# Mutating a nanobody against a DUF3718 domain-containing protein

A lysine projects from a helix of the target, a DUF3718 domain-containing protein from Gammaproteobacteria, and the starting nanobody meets it with both a salt bridge and hydrogen bonds. All structures and binding effects described here are computed and would need testing in the laboratory.

Target sequence: MIKPIMGMMFLSATSVVNATEHDRMTRYCTAHADMTSTVFGLRKVEGVSLASFISQVEASGKNLNSNTRYFFTHAYNVPIKYSKKQVFDSAYELCFSSYDSLVAKK

Starting nanobody: EVQLVESGGGLVQAGESLRLSCAASGSTSGINIMGWYRQPPGKQREGVAAISSSDLTAYAESVKGRFAISKANAKNTVYLQMNSLRPEDTAVYYCKVERGFYDYWGQGTQVTVSS

Computed backbone of the complex, before any changes:
């Protein structure tokens, strides 16, 4: 949420809230698309299934929430011939279309 | 643009160890994966190990438990510790770096493991 600057208001409260919500969506989905394209790059190391990859990550002491697993799954479901940019773009679109569900976590 | 300098290859006997290094220079901000691929004689290039900027790792099944990938972020350097080497590990080993949507490859370093 952007703090209003004392003495200067360029946008209505509704406009500031809408711009802040869109900015949160953009940052959230960019981060998850980056993560998805990175995992796709790791998938290219031969012989590692999604289940094996998740097990390795959890064995390293990292806790994986359902949103992270959702995007890991996407990285393994896209065709291996995709470019990294195609993976990023597909994950970004998936994130935007699922945003309300993803942020309603817990 | 990223330049990669590999080192540490050589000739060793089965059971011995080698450590490969790959130093990245140039436009290195935004590197999200560093890793190692290898091309055995007469075979296609295959992935060996990779590590992400968030320290997620992946290993080929054939090297799991014997090889360890690590990085030194301050030096933009990735390492591959290769233990319990076998003749089938003989290959040209290539460093690969992913930055944004682009891949960068090193020139390769020969590893030869004699029985």
């Amino acid at each position: 949420m952007i703090k209003p600057i004392m003495g200067m208001m360029f946008l209505s409260a509704t406009s500031v809230v809408n711009a802040t919500e869109h900015d949160r969506m953009t940052r959230y989905c960019t981060a998850h698309a980056d993560m998805t394209s990175t995992v796709f790059g790791l998938r290219k190391v031969e012989g590692v299934s999604l289940a094996s990859f998740i097990s390795q990550v959890e064995a390293s002491g990292k806790n994986l929430n359902s949103n992270t697993r959702y995007f890991f799954t996407h990285a393994y479901n896209v065709p291996i011939k995709y470019s990294k940019k195609q993976v990023f773009d597909s994950a970004y679109e998936l994130c935007f279309s699922s945003y309300d569900s993803l942020v309603a976590k817990k | 643009e990223v330049q990669l300098v590999e080192s540490g290859g050589g000739l060793v006997q089965a059971g011995e160890s080698l450590r490969l290094s790959c130093a990245a220079s140039g436009s290195t901000s935004g590197i999200n994966i560093m890793g190692w691929y290898r091309q055995p004689p007469g075979k296609q290039r295959e992935g060996v190990a990779a590590i992400s900027s968030s320290d997620l790792t992946a290993y080929a099944e054939s090297v799991k438990g014997r090889f360890a990938i690590s990085k030194a972020n301050a030096k933009n350097t990735v390492y591959l510790q290769m233990n319990s080497l076998r003749p089938e590990d003989t290959a040209v080993y290539y460093c690969k770096v992913e930055r944004g949507f682009y891949d960068y490859w090193g020139q390769g370093t020969q590893v030869t493991v004699s029985s």

Numbering is sequential along each chain, without an antibody scheme. That lysine is target Lys84, contacted by binder Asn32 in CDR1 and by Glu98, Gly100 and Phe101 in CDR3. Binder Ile33, Leu56 and Ala58 cover a hydrophobic patch around target Leu42. Each round mutates the template, the best design so far, and is compared with it.

## Round 1: serine 52 to methionine

This CDR2 mutation is predicted to impair binding severely. The original serine only grazes target Thr38 and Leu42, and methionine yields no reliable pose. There may be too little room for a long side chain.

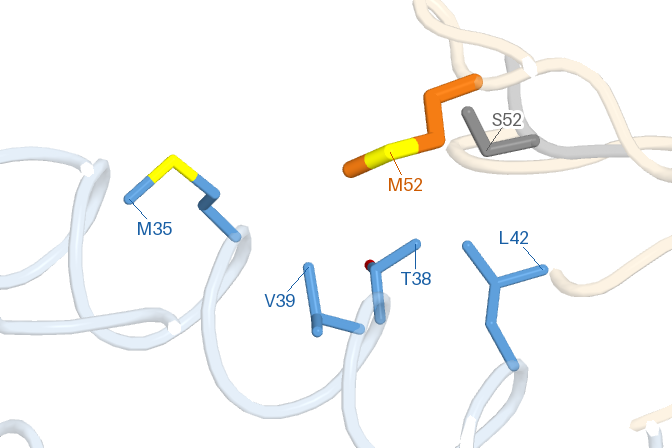
Serine 52 to methionine near target Thr38 and Leu42, with the old side chain gray, the new one orange and target residues blue. The close-ups each come from a single predicted structure, whose polar contacts are dashed; the text counts only contacts that most of the models share.

## Round 2: serine 52 to aspartate, phenylalanine 101 to serine

Together these are predicted to impair binding greatly, and the model finds no convincing placement. Aspartate brings charge toward target Leu42, while serine removes the ring that lies against target Lys84, Lys85 and Phe88. Either could be responsible.

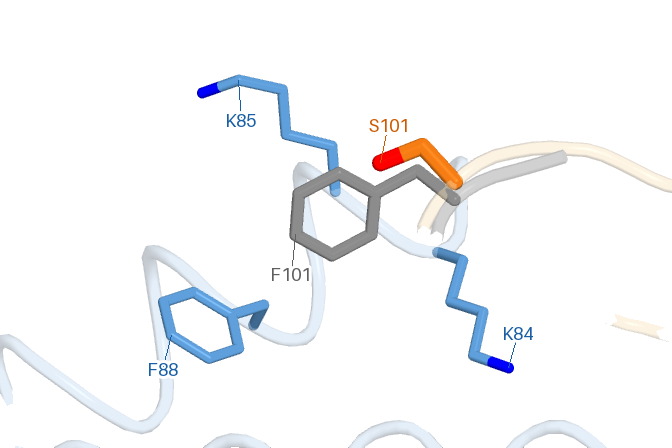
Phenylalanine 101 to serine, laid onto the earlier pose, with target Lys84, Lys85 and Phe88.

## Round 3: tyrosine 59 to glutamate, phenylalanine 101 to valine

Predicted binding is heavily impaired. Binder Val101 still meets target Lys85 and Phe88 but no longer packs against Lys84, which also loses its hydrogen bond from binder Asn32. In CDR2, Glu59 stays as peripheral as the tyrosine. The two effects cannot be separated here.

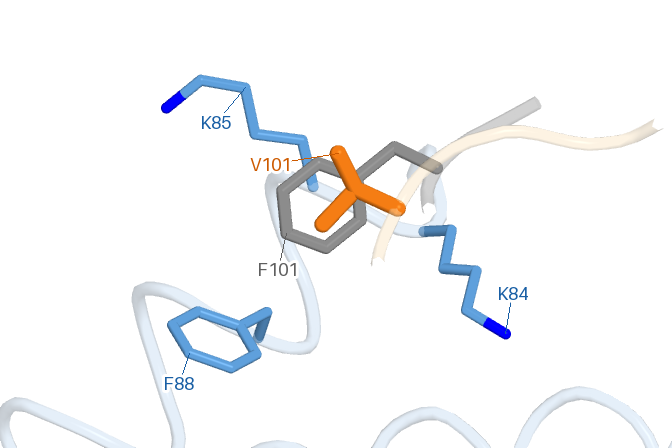
Phenylalanine 101 to valine, with target Lys84, Lys85 and Phe88.

## Round 4: phenylalanine 101 to glutamine

On its own, this mutation is predicted to impair binding. Glutamine keeps only the packing against target Lys85. Target Lys84 gains a salt bridge from binder Asp103 but loses its bond to Asn32. A flexible polar chain probably cannot replace a broad ring against Phe88 and the lysines' hydrocarbon stems.

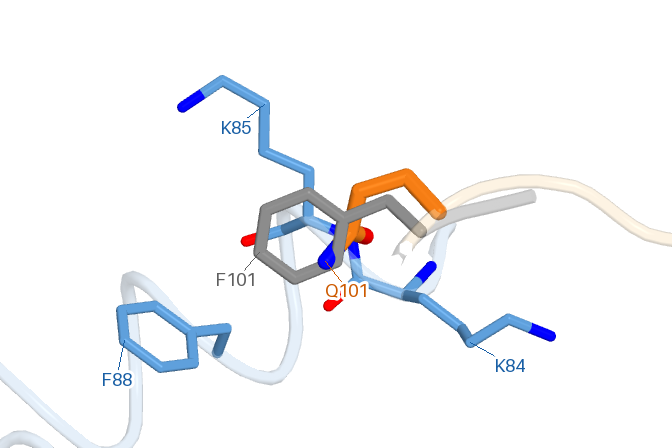
Phenylalanine 101 to glutamine, with target Lys84, Lys85 and Phe88.

## Round 5: leucine 56 to glycine, phenylalanine 101 to leucine

The pair is predicted to impair binding sharply, leaving no dependable pose. Glycine removes the CDR2 side chain covering target Leu42, Val57 and Lys62, and leucine replaces the CDR3 ring. Packing is plausibly weakened at both ends of the site.

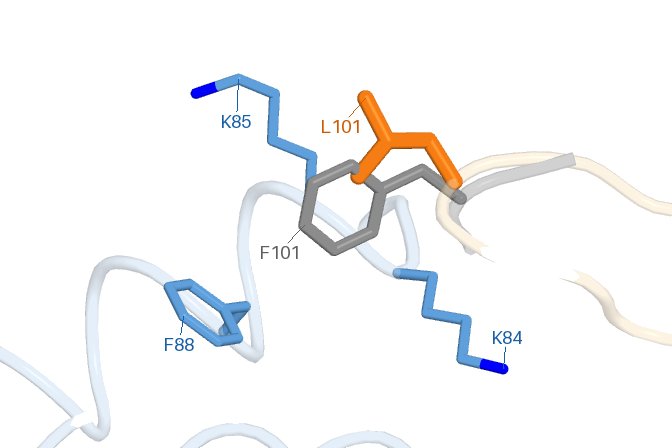
Phenylalanine 101 to leucine, laid onto the earlier pose, with target Lys84, Lys85 and Phe88.

## Round 6: isoleucine 33 to leucine, serine 54 to aspartate

These mutations are predicted to improve binding, and both enter the template. Binder Leu33 keeps isoleucine's packing against target Gly41 and Leu42, though not Thr38 in this model. Asp54, like the serine, only brushes target Lys62. Charge attraction or a better leucine fit might help, but the contacts do not explain the gain.

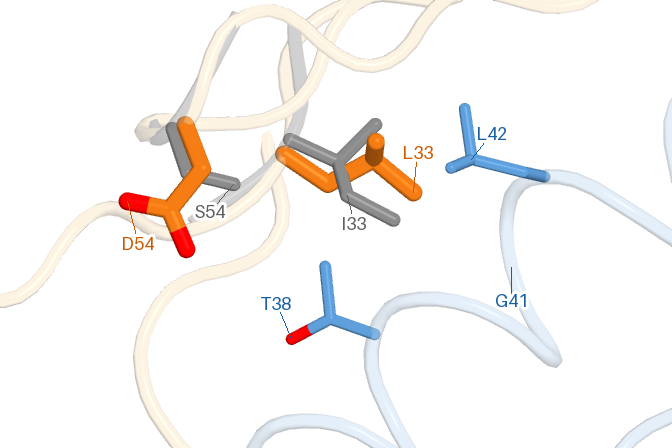
Isoleucine 33 to leucine and serine 54 to aspartate, with target Thr38, Gly41 and Leu42.

## Round 7: tyrosine 59 to glutamate

Tried alone, glutamate is predicted to impair binding severely. Tyrosine lightly touches target Val45, Glu46 and Gln56, whereas glutamate holds no lasting contact and the nanobody docks differently. Repulsion from target Glu46 is a possible cause, and may also have contributed in round 3.

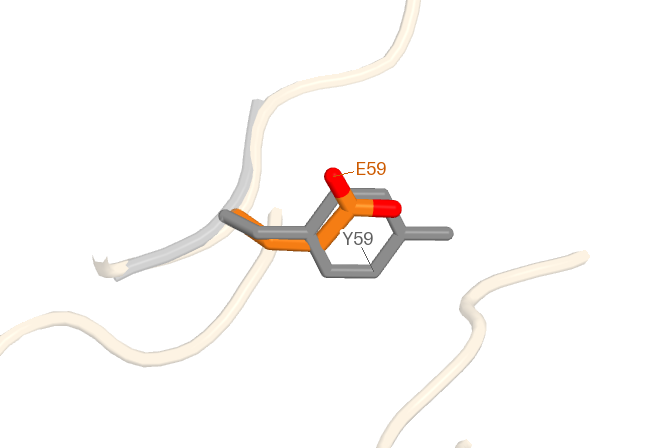
Tyrosine 59 to glutamate, with the old binder laid onto the new pose and no target residue near enough to draw.

## Round 8: tyrosine 59 to threonine

Threonine is predicted to improve binding and joins the template. It only skims target Val45, Val48 and Gln56, but contacts form elsewhere. Binder Gly47 makes a backbone hydrogen bond with target Glu46, Ala60 packs against that glutamate, and Asn32 bonds to target Thr38. A smaller, uncharged residue may let the framework settle against the target's loop.

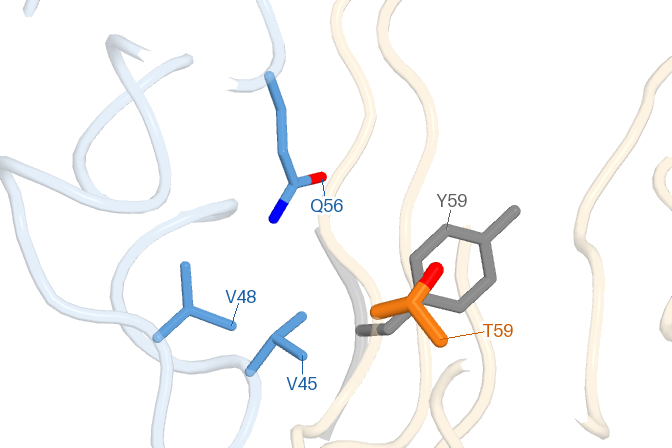
Tyrosine 59 to threonine, with target Val45, Val48 and Gln56.

## Round 9: alanine 50 to isoleucine

The prediction is for greatly impaired binding. This CDR2 alanine sits at the edge of contact with target Leu42 and Val45, and isoleucine gives no credible pose. Although its chemistry matches the patch, its bulk probably does not fit.

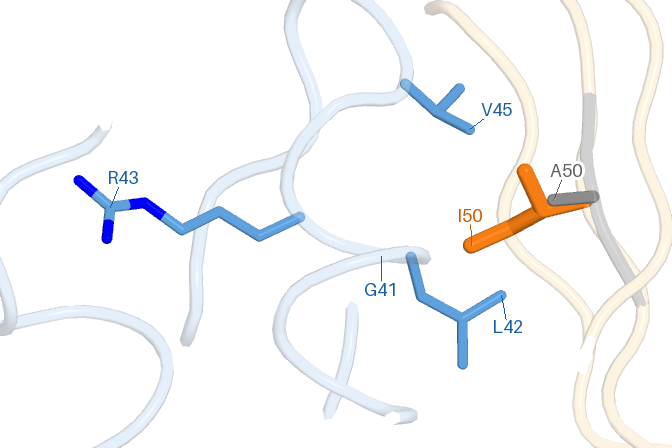
Alanine 50 to isoleucine, laid onto the earlier pose, with target Gly41, Leu42, Arg43 and Val45.

## Round 10: leucine 56 to phenylalanine, threonine 57 to proline

This combination is predicted to impair binding drastically. In the template, binder Leu56 nestles among target Leu42, Phe53, Val57 and Lys62, with Thr57 making light contact nearby. The nanobody now shifts, leaving Phe56 grazing target Ala104 and Pro57 without a stable partner. Ring bulk or proline's rigidity could disrupt CDR2.

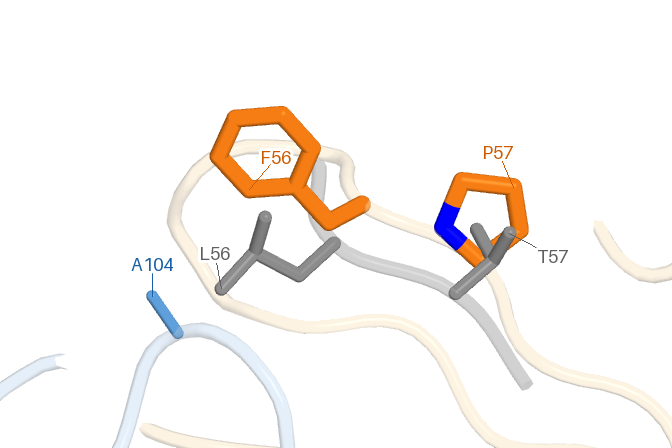
Leucine 56 to phenylalanine and threonine 57 to proline, with the old binder laid onto the new pose near target Ala104.

## Round 11: threonine 59 to valine

Valine is predicted to leave binding essentially unchanged, so the template keeps threonine. Both lightly contact target Val45, Val48 and Gln56. Their similar shapes suggest that compactness matters more here than the hydroxyl group.

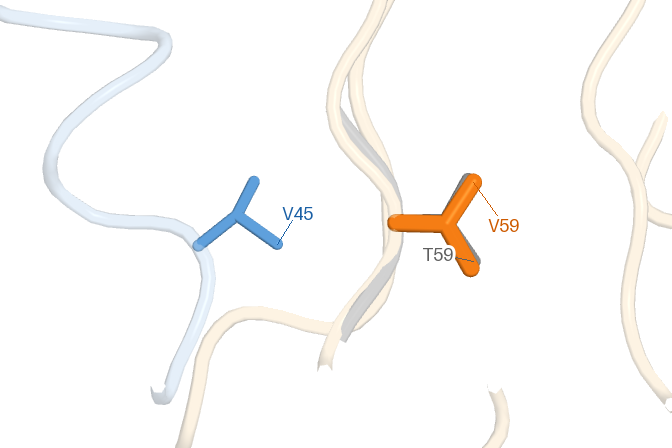
Threonine 59 to valine, with target Val45.

## Round 12: serine 52 to glutamine

Glutamine is predicted to impair binding severely. Serine's faint contact with target Thr38 gives way to packing against Ala104 in another pose. As with methionine, extra length seems hard to accommodate, whatever the polarity.

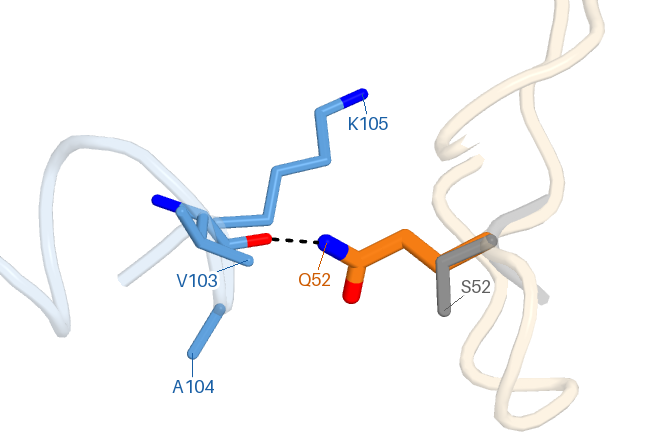
Serine 52 to glutamine, with the old binder laid onto the new pose near target Val103, Ala104 and Lys105.

## Round 13: aspartate 54 to glycine, alanine 58 to proline

A large impairment of binding is predicted. Binder Pro58 adds target Val48 to alanine's contacts with Leu42 and Val45. However, the backbone hydrogen bond that Asp54 makes to target Lys62 in the current template disappears, as does binder Glu61's packing against target Gly47. Either mutation could disturb the CDR2 backbone.

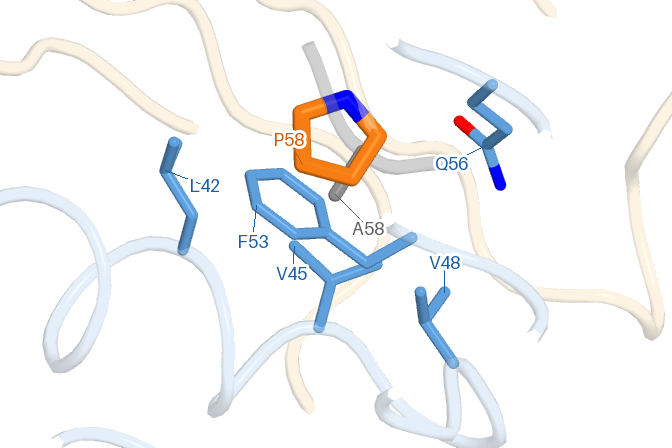
Alanine 58 to proline, with target Leu42, Val45, Val48, Phe53 and Gln56.

## Round 14: glutamate 98 to tyrosine, glycine 100 to aspartate

These CDR3 mutations are predicted to impair binding greatly. Binder Tyr98 bonds to target Ser37 and packs against Lys84, but gives up the salt bridge. Asp100 loses glycine's backbone bond to Lys84, and Asn32 loses its hydrogen bonds. Binder Asp103 pairs with Lys84 instead, apparently a poor exchange with the positive binder Lys96 now also close.

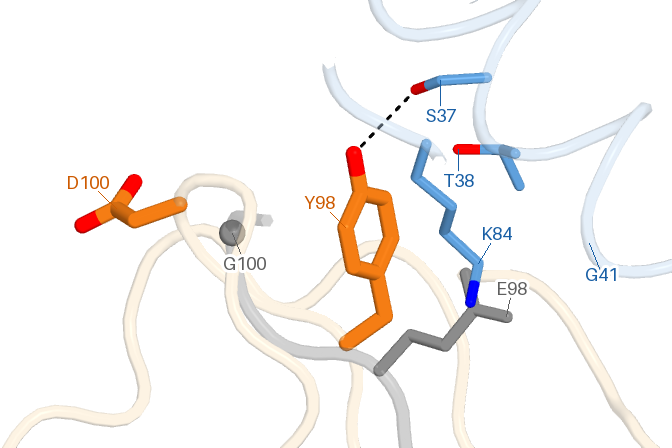
Glutamate 98 to tyrosine and glycine 100 to aspartate, with target Ser37, Thr38, Gly41 and Lys84.

## Round 15: asparagine 32 to histidine, glutamate 98 to glutamine

The two are predicted to impair binding. Histidine merely brushes target Thr38, where asparagine bonded to both Thr38 and Lys84. Neutral Gln98 rests against Lys84 without a salt bridge, and Gly100's backbone bond goes too. Binder Asp103 and Lys96 again approach Lys84, and the original polar network appears preferable.

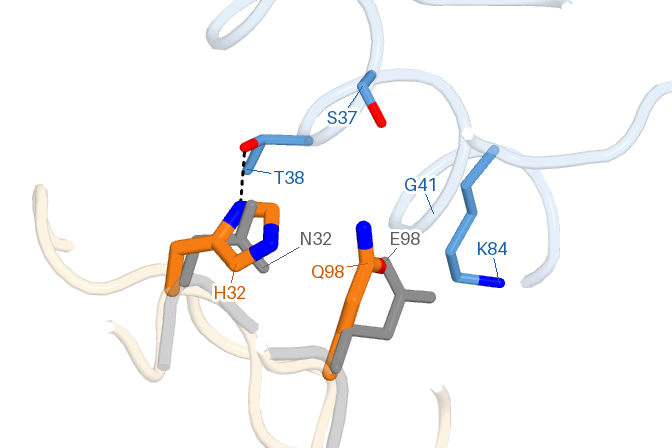
Asparagine 32 to histidine and glutamate 98 to glutamine, with target Ser37, Thr38, Gly41 and Lys84.

## Round 16: leucine 33 to aspartate, phenylalanine 101 to tyrosine

Binding is predicted to be severely impaired. The nanobody moves, so Asp33 leaves the target's Leu42 patch and just touches Val103. Tyr101 trades the Phe88 region for many contacts, including target Phe10, His32 and Asn65. Charge on a hydrophobic patch is a plausible cause, though tyrosine is not tested separately.

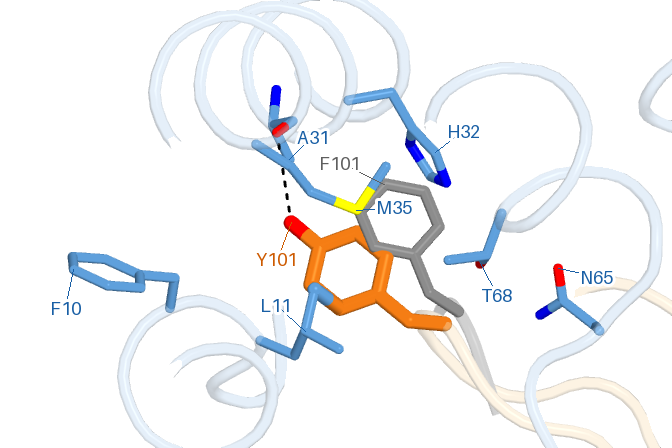
Phenylalanine 101 to tyrosine, with the old binder laid onto the new pose near target Phe10, His32 and Asn65.

## Round 17: leucine 33 to valine

Valine is predicted to impair binding. The template's leucine spans target Thr38, Gly41 and Leu42, but valine reaches only Thr38. Binder Ala50 replaces Leu56 against Leu42, and backbone bonds to target Lys62 and Glu46 are lost. The shorter side chain probably changes how the whole nanobody sits.

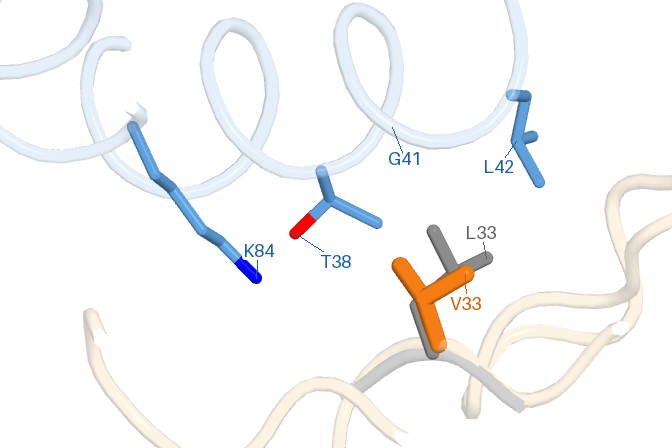
Leucine 33 to valine, with target Thr38, Gly41, Leu42 and Lys84.

## The resulting design

The best design comes from round 8 and carries isoleucine 33 to leucine, serine 54 to aspartate and tyrosine 59 to threonine. It is predicted to bind far better than the start, with a confidently modelled interface.

Final nanobody: EVQLVESGGGLVQAGESLRLSCAASGSTSGINLMGWYRQPPGKQREGVAAISSDDLTATAESVKGRFAISKANAKNTVYLQMNSLRPEDTAVYYCKVERGFYDYWGQGTQVTVSS

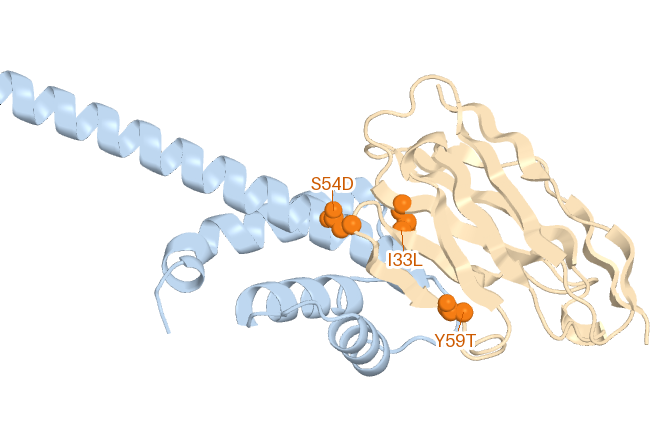
The final complex, with the target pale blue, the binder pale orange and the mutated side chains as orange spheres.

## What this target wants from a binder

The predictions favor a polar network around target Lys84, built from binder Asn32, an acidic Glu98 and the Gly100 backbone, with Phe101 lying across target Lys84, Lys85 and Phe88. Over the target's Leu42 patch, they favor medium-sized aliphatic side chains, binder Leu33 and Leu56, beside small residues at 50, 52 and 58. At the edges, the favored design has binder Asp54 near target Lys62 and a compact, neutral residue at 59, which may help the framework reach target Glu46.

The predictions argue against enlarging binder positions 50 or 52, shortening 33, placing glutamate at 59 or giving up the ring at 101. Proline or glycine substitutions in CDR2 also look risky, though they are tested only alongside other mutations.